Nanobody mutations against an HPt domain-containing protein

Our target is an HPt domain-containing protein: MSKEETKIDVLLTTLWDRNLPLLRERLDTLDRAAAAAASGGHLPETLRSDALGIAHKLSGSLGMFGRHRGTEIAREMEAILRDMAPTDLPRLAVLAAELRSAVFPEG

Our starting nanobody, numbered sequentially along its chain, is: EVQLVESGGGLVQPGGSLRLSCAASGFDFEYRGMSWVRQAPGKGLEWVATIVLDGSGSDYVDSVQGRFTISRDNAKKSLYLQMNSLRAEDTAVYYCARIKKNISTRRVDMDKRGQGTLVTVSS

Modelled complex:
Amino acid sequence: MSKEETKIDVLLTTLWDRNLPLLRERLDTLDRAAAAAASGGHLPETLRSDALGIAHKLSGSLGMFGRHRGTEIAREMEAILRDMAPTDLPRLAVLAAELRSAVFPEG
Amino acid sequence: EVQLVESGGGLVQPGGSLRLSCAASGFDFEYRGMSWVRQAPGKGLEWVATIVLDGSGSDYVDSVQGRFTISRDNAKKSLYLQMNSLRAEDTAVYYCARIKKNISTRRVDMDKRGQGTLVTVSS
């Protein structure tokens, strides 16, 4: 990496680290929404609305931090939470797990 | 359609000031980090400054540190560069750029750039 790229990388890493508690809270909310949707599709509207907003925000922001697969997953979750097609609801749990893995890759 | 439109360039004497603006549309500006880059006549692109998506952090190339200030207004979807104590070597076309990072390679790329605004610093 160039000296300039290193400066930008430090800025992005600092912001990422500062926002980890909020990110974990957001991922936990998506997990709760996915679990509720799996219970026969009885997802409370307030939780759906919160989860939809979170999916939207993550789809816009994760690419900035290099989590491009996470961006794609978040967009799919956003679409499902917006449309609420019954055949798609079980997929939310799979996507939530994949999103957490994409955000926090382990070596 | 993603658009970035720079303005505010012009002719200025050494020691003078200019404020550049960049109007963004077609994407969620508030979720993207932004940079200014510049190209002097006959030279390659040089990074000038970067600001993170919420405005909480910024950094600059050494040659402009202390003279230039990058800022953003997410409500107006606008990026700014305040340039003070301008020098002849600051003469360039200045571009507003949207950035992204590849976490696997740790490369930082510009995935969209405006058409630029010319700053000429001359006596």

Every structure and effect here comes from comparing computed models, and none is measured.

We begin with K101Y, in the binder's CDR3, which our computational screen predicts to weaken binding. Neither version settles into a reliable position on the target, so contacts cannot tell us why. The starting design remains our baseline, the best so far.

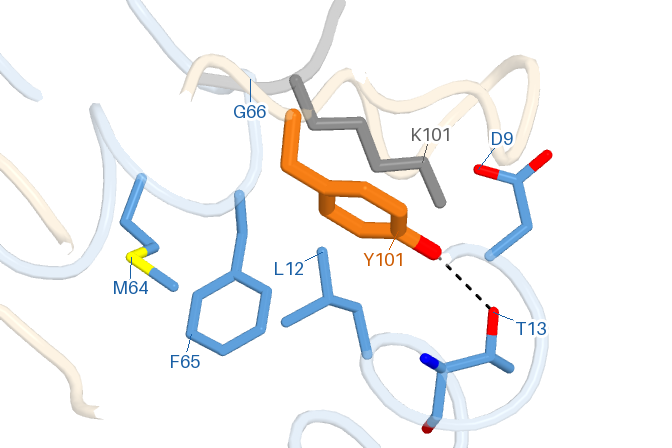
K101Y near target D9, L12 and F65, with the old side chain gray, the new one orange and target residues blue. Throughout, dashed lines are the polar contacts of just the one model drawn; the text counts only contacts that most of the models share.

Consider G57R+K101E, in CDR2 and CDR3. Relative to the baseline, predicted affinity is lowered. One mutation adds a positive charge and the other reverses one, but with two changes and no dependable structure, we cannot blame either.

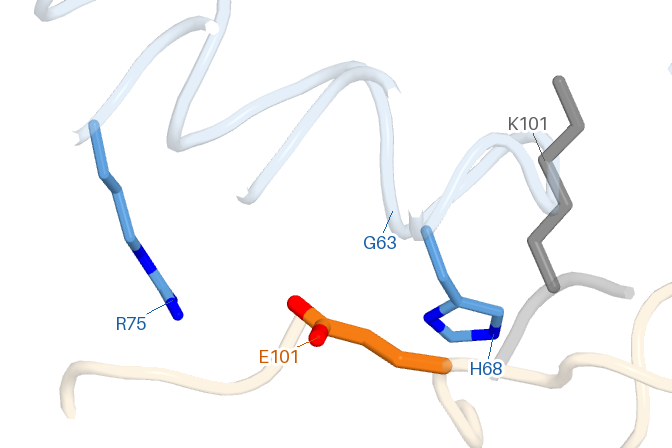
K101E near target G63, H68 and R75, with the old binder laid onto the new pose.

S58T+I103V, also in CDR2 and CDR3, seems to diminish computed affinity. The first mutation adds a methyl group and the second removes one. The binder's placement is still uncertain, leaving the result unexplained.

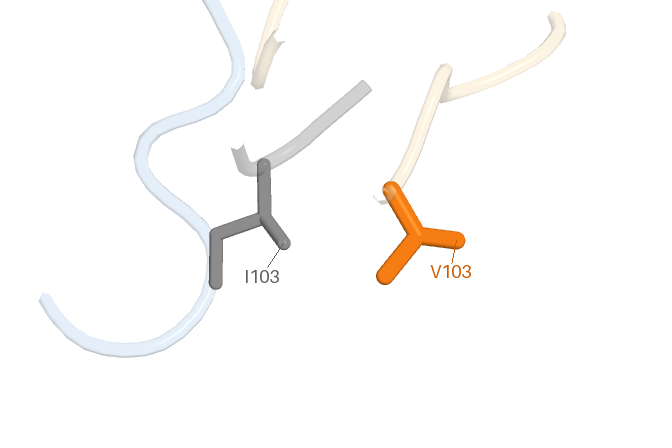
I103V, with the old binder laid onto the new pose and no target residue close enough to draw.

Should the binder carry Y31E in CDR1, its affinity is expected to fall. An aromatic ring gives way to a negative charge, though we have no trustworthy contacts for either.

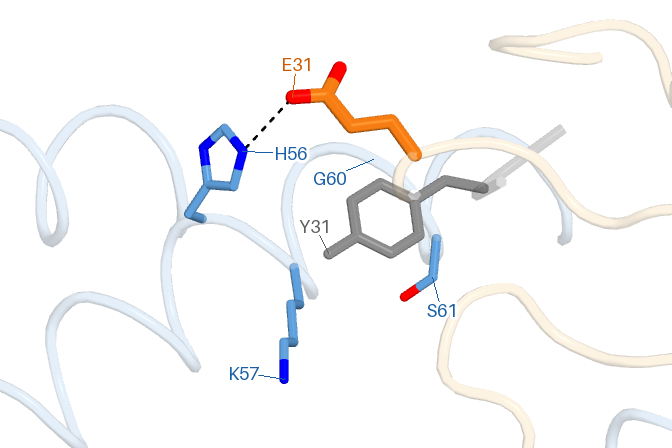
Y31E near target K57, G60 and S61.

If L53V is engineered into CDR2, the binder is predicted to be a looser partner. Valine has less reach than leucine, but neither model is firm enough to show whether that matters. We stay with the starting design.

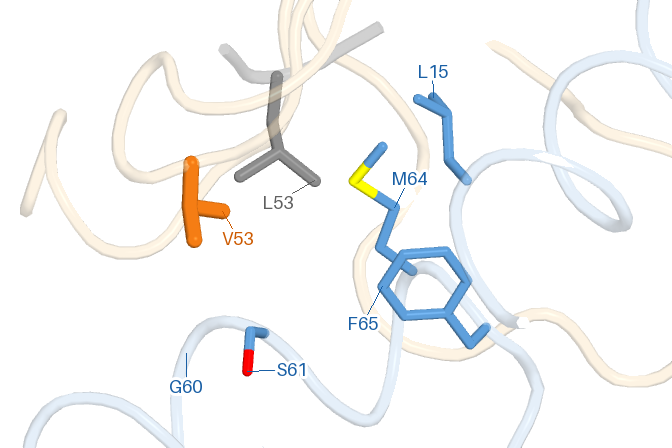
L53V near target L15, M64 and F65.

For the G57L variant, in CDR2, predicted affinity improves. We now have a credible complex, in which the leucine rests against T14 and L15 on a target helix. Glycine has no side chain to offer there, so added nonpolar contact plausibly helps seat the binder. G57L joins the baseline.

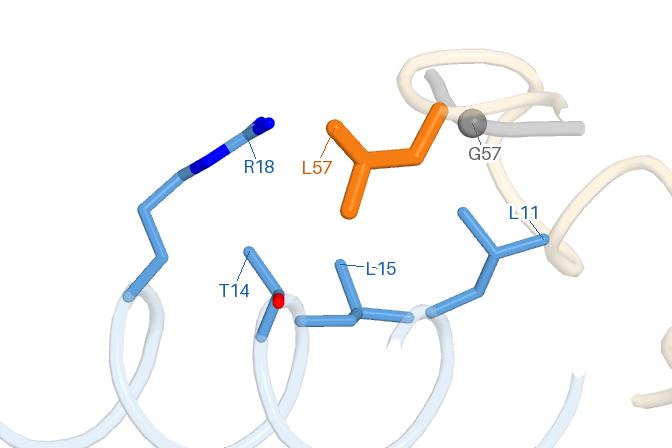
G57L near target L11, T14, L15 and R18.

In our screen, the CDR3 pair I99V+R107T is predicted to weaken binding. In the baseline, binder I99 touches target M64, and binder R107 forms a salt bridge with target E5. The variant cannot be placed reliably, and either the shorter side chain or the missing charge could be responsible.

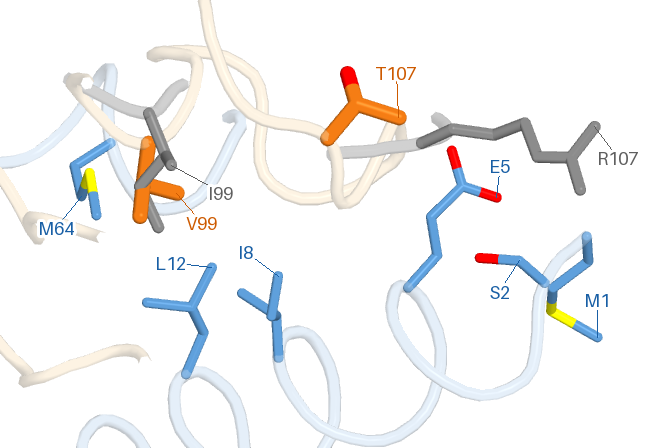
I99V+R107T laid onto the earlier design's pose, near target E5, I8 and M64.

Now consider R107V alone. Modelled affinity drops far below the baseline, and the binding position becomes uncertain. Valine, like threonine in the previous trial, cannot form the salt bridge to target E5, which suggests that this baseline depends on it. We keep the arginine.

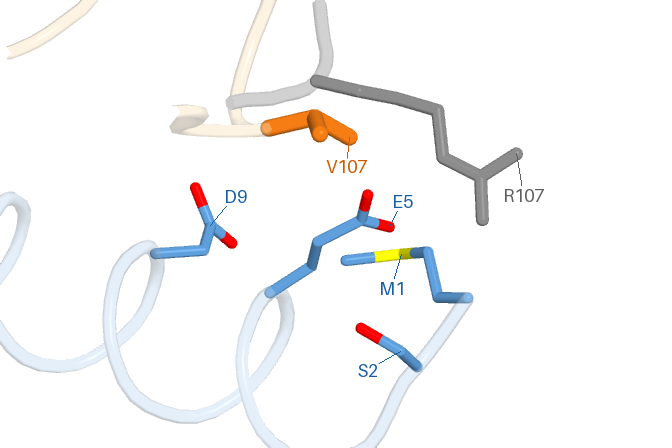
R107V near target M1, E5 and D9.

K101Y, this time on top of G57L, seems to enhance predicted affinity. The lysine forms a salt bridge with target D9. The tyrosine instead hydrogen-bonds to D9, lies against target D9, L12 and F65, and makes a backbone-to-backbone hydrogen bond with target G66. A ring tipped with a hydroxyl may suit this partly oily, partly polar patch.

Elsewhere, binder I103 gains target T13 and W16, binder L53 shifts from target F65 to M64, and binder I99 leaves M64. The bridge from binder R107 to target E5 also goes. Recall that this same mutation fares worse in the starting design, so its benefit apparently needs G57L in place. We carry both forward.

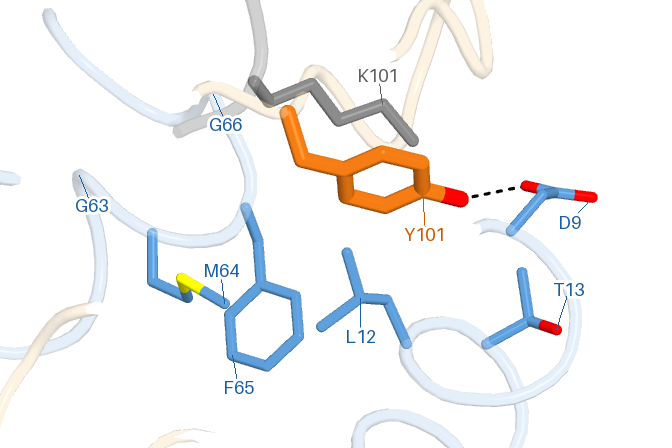
K101Y near target D9, L12, F65 and G66.

Should the binder carry V52M in CDR2, its affinity is expected to fall sharply. The valine nestles against target L11 and L15, whereas the methionine variant has no convincing placement. Both are nonpolar, so the likelier problem is room for a longer chain.

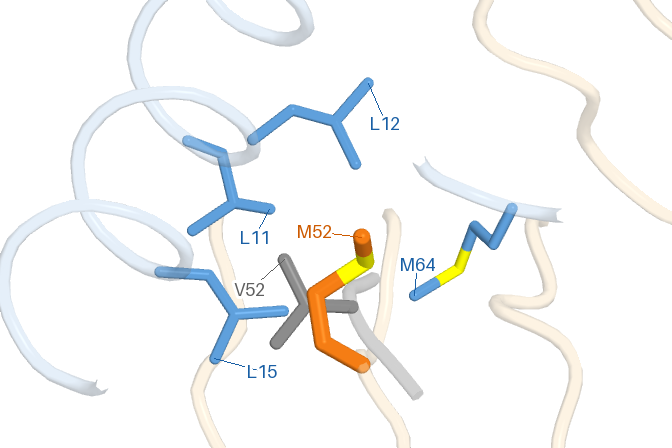
V52M near target L11, L12, L15 and M64.

If Y101Q is engineered into CDR3, the binder is predicted to be a far looser partner. Glutamine keeps the hydrogen bonds to target D9 and G66, still touches L12 and F65, and adds a backbone bond to M64. However, it no longer packs against D9, and binder I103 loses target T13, W16 and its backbone bond to F65. Despite some new contacts nearby, the ring may be needed to hold the loop in place. Tyrosine stays.

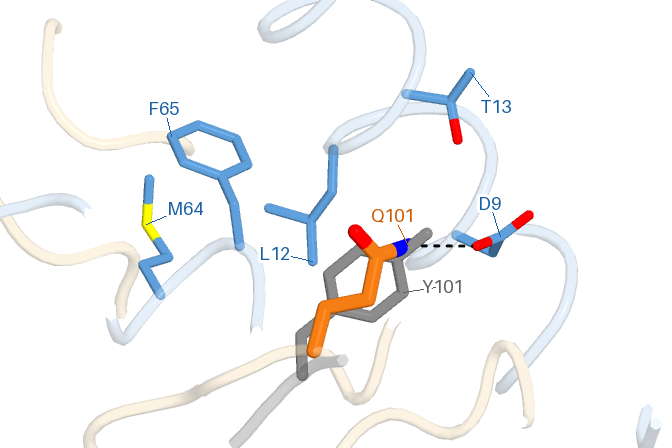
Y101Q near target D9, L12 and F65.

For the R106L variant, in CDR3, computed affinity declines steeply. The arginine lies along target D9 and T13 and forms a salt bridge with D9. Leucine offers bulk without charge, and its variant finds no dependable position, which points to a role for that bridge.

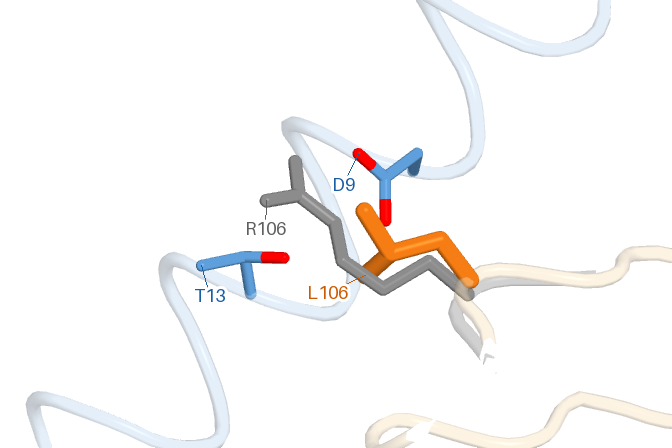
R106L near target D9 and T13.

Our screen predicts that R106P greatly weakens binding, and again the complex is uncertain. Proline also gives up the charge that pairs with target D9, and its rigid backbone may distort the loop as well.

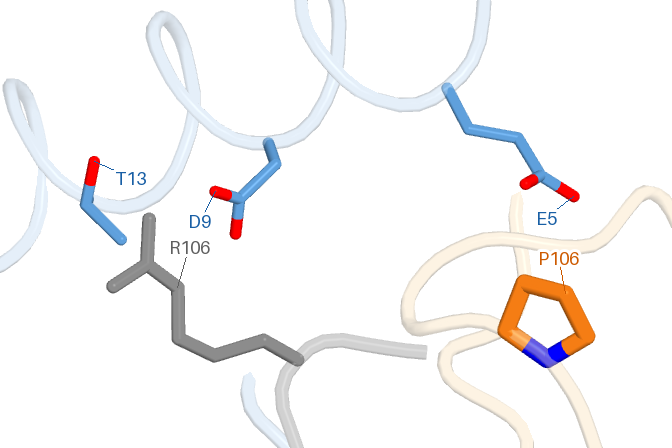
R106P laid onto the earlier design's pose, near target E5, D9 and T13.

Consider V52I, back in CDR2. Predicted affinity is much lower than the baseline's, and no reliable arrangement emerges. Isoleucine is only one carbon larger than valine, so together with the methionine trial, this suggests a very close fit against target L11 and L15.

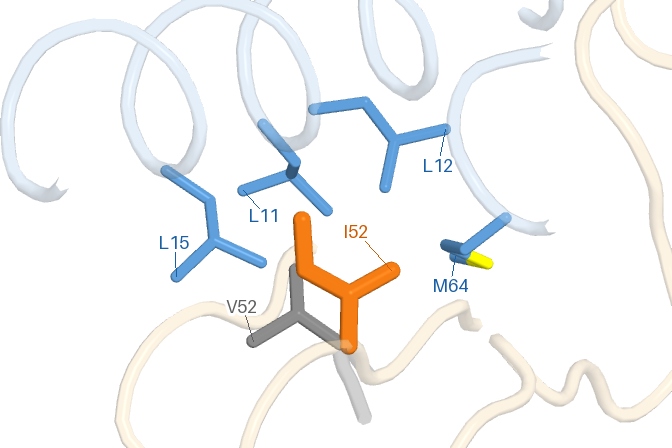
V52I laid onto the earlier design's pose, near target L11, L12 and L15.

V108L, in CDR3, seems to diminish modelled affinity severely. The valine sits against target I8 and D9, while the leucine variant cannot be positioned with confidence. Leucine reaches farther and may crowd the target helix. Our baseline remains G57L+K101Y.

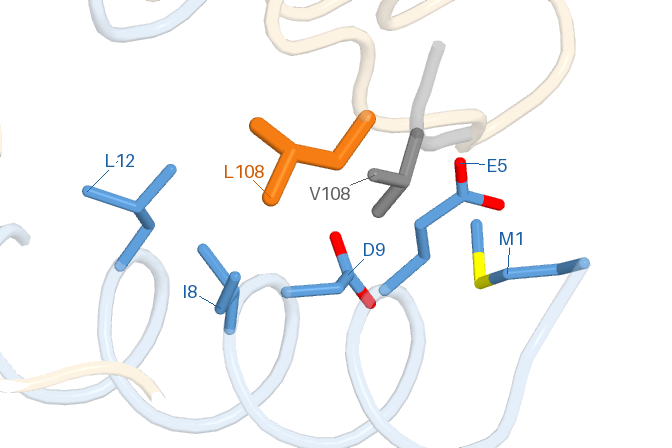
V108L near target E5, I8 and D9.

Should the binder carry N102D in CDR3, its affinity is expected to rise. The asparagine rests on target G66, while the aspartate only grazes target F65, G66 and R67, so the contacts do not explain the gain. Attraction between the new negative charge and R67 is one possibility. N102D enters the baseline.

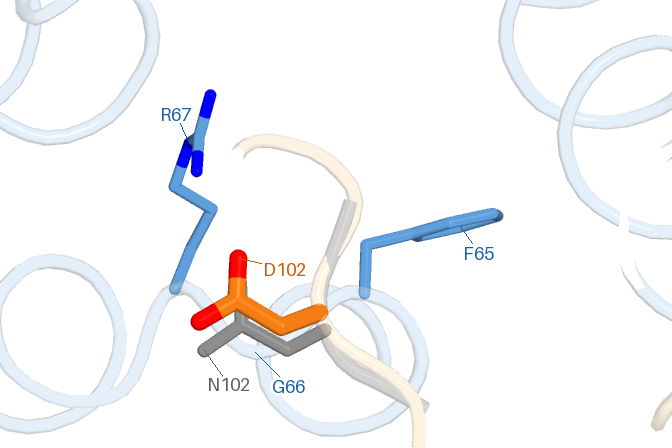
N102D near target F65, G66 and R67.

If G33A+S104D is engineered in, the binder is predicted to be a tighter partner. In CDR1, the glycine merely brushes target M64, whereas alanine's methyl group meets both L12 and M64. In CDR3, serine's hydrogen bond to target R67 becomes a salt bridge from aspartate. Binder I99 also gains target I8, and binder V108 gains target E5. Both mutations make chemical sense, but this trial cannot divide the credit, and we keep them together.

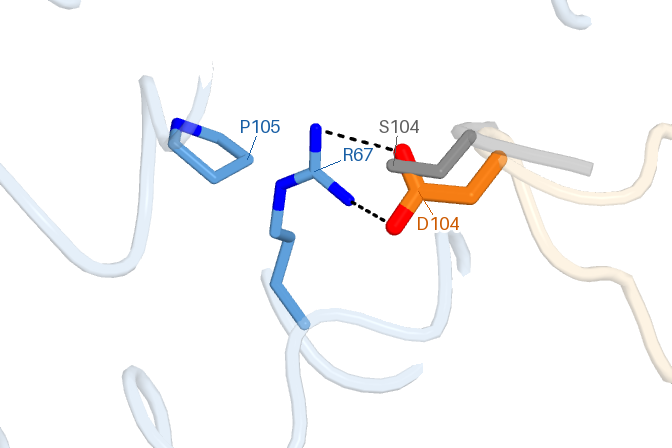
S104D near target R67 and P105.

For the I103V variant, in CDR3, predicted affinity declines sharply. Valine retains isoleucine's contacts with target W16 and F65, including the backbone bond, but no longer reaches T13. The contacts just gained with target L12, I8 and E5 also disappear, although binder D59 gains packing against target K7. One missing carbon may thus change how the whole binder sits. Isoleucine stays.

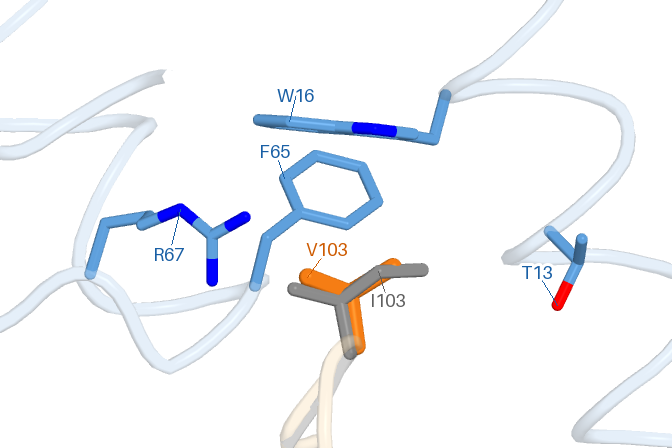
I103V near target T13, W16 and F65.

In our screen, S58V+R106Y is predicted to weaken binding greatly. In CDR2, serine and valine alike only skim target L11. In CDR3, the tyrosine touches target M1 and D9 but gives up arginine's salt bridge and its contact with T13. Binder Y101 gains a hydrogen bond to target T13 and loses its packing against F65. The other replacements of R106 make that mutation the likelier cause, though it is not isolated here. We keep neither.

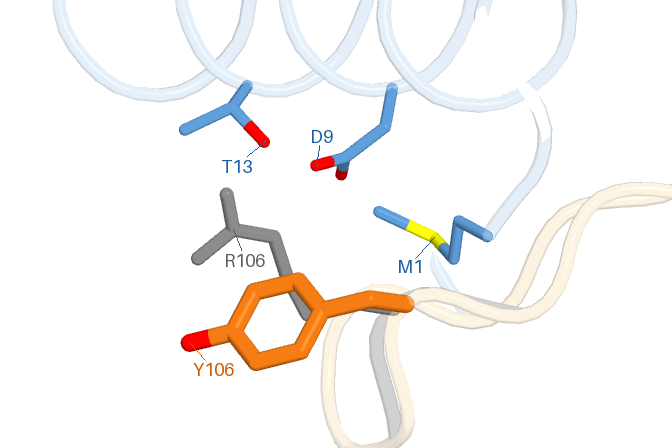
R106Y near target M1, D9 and T13.

The best design overall is therefore G33A+G57L+K101Y+N102D+S104D, predicted to bind far better than the start, with a confidently modelled interface. Its sequence is: EVQLVESGGGLVQPGGSLRLSCAASGFDFEYRAMSWVRQAPGKGLEWVATIVLDGSLSDYVDSVQGRFTISRDNAKKSLYLQMNSLRAEDTAVYYCARIKYDIDTRRVDMDKRGQGTLVTVSS

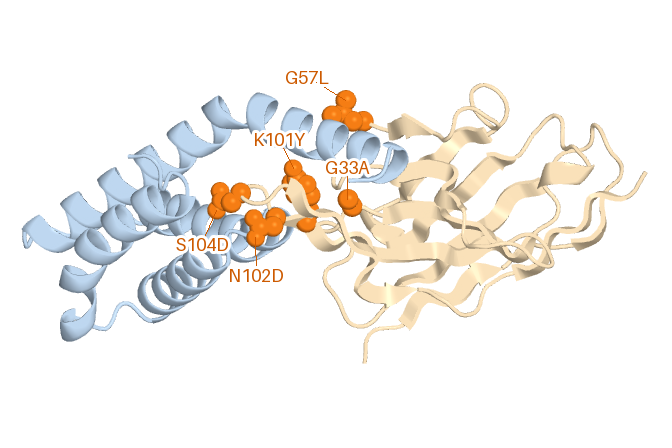
The final complex, with the target pale blue, the binder pale orange and side chains that differ from the start as orange spheres.

So what does this target want from a binder? The predictions favor closely fitted nonpolar side chains against its helical residues I8, L11, L12, L15 and M64. The binder supplies valines at 52 and 108, leucines at 53 and 57, alanine at 33 and isoleucine at 99, supported by W47 and T50. In CDR3, the models favor a tyrosine at 101 that spans target D9, L12 and F65, and an isoleucine at 103 long enough to reach target T13 as well as W16. Both also bond to the target's backbone.

Around that core, the predictions favor complementary charges: binder R106 facing target D9, binder D54 facing target R18, binder D59 and D62 facing target K7, and aspartates at binder 102 and 104 near target R67. They argue against enlarging the valines at 52 and 108, shortening I103, removing the ring at 101 or giving up the charge at 106. Arginine also remains the safer choice at binder 107, although its salt bridge is absent from the final model.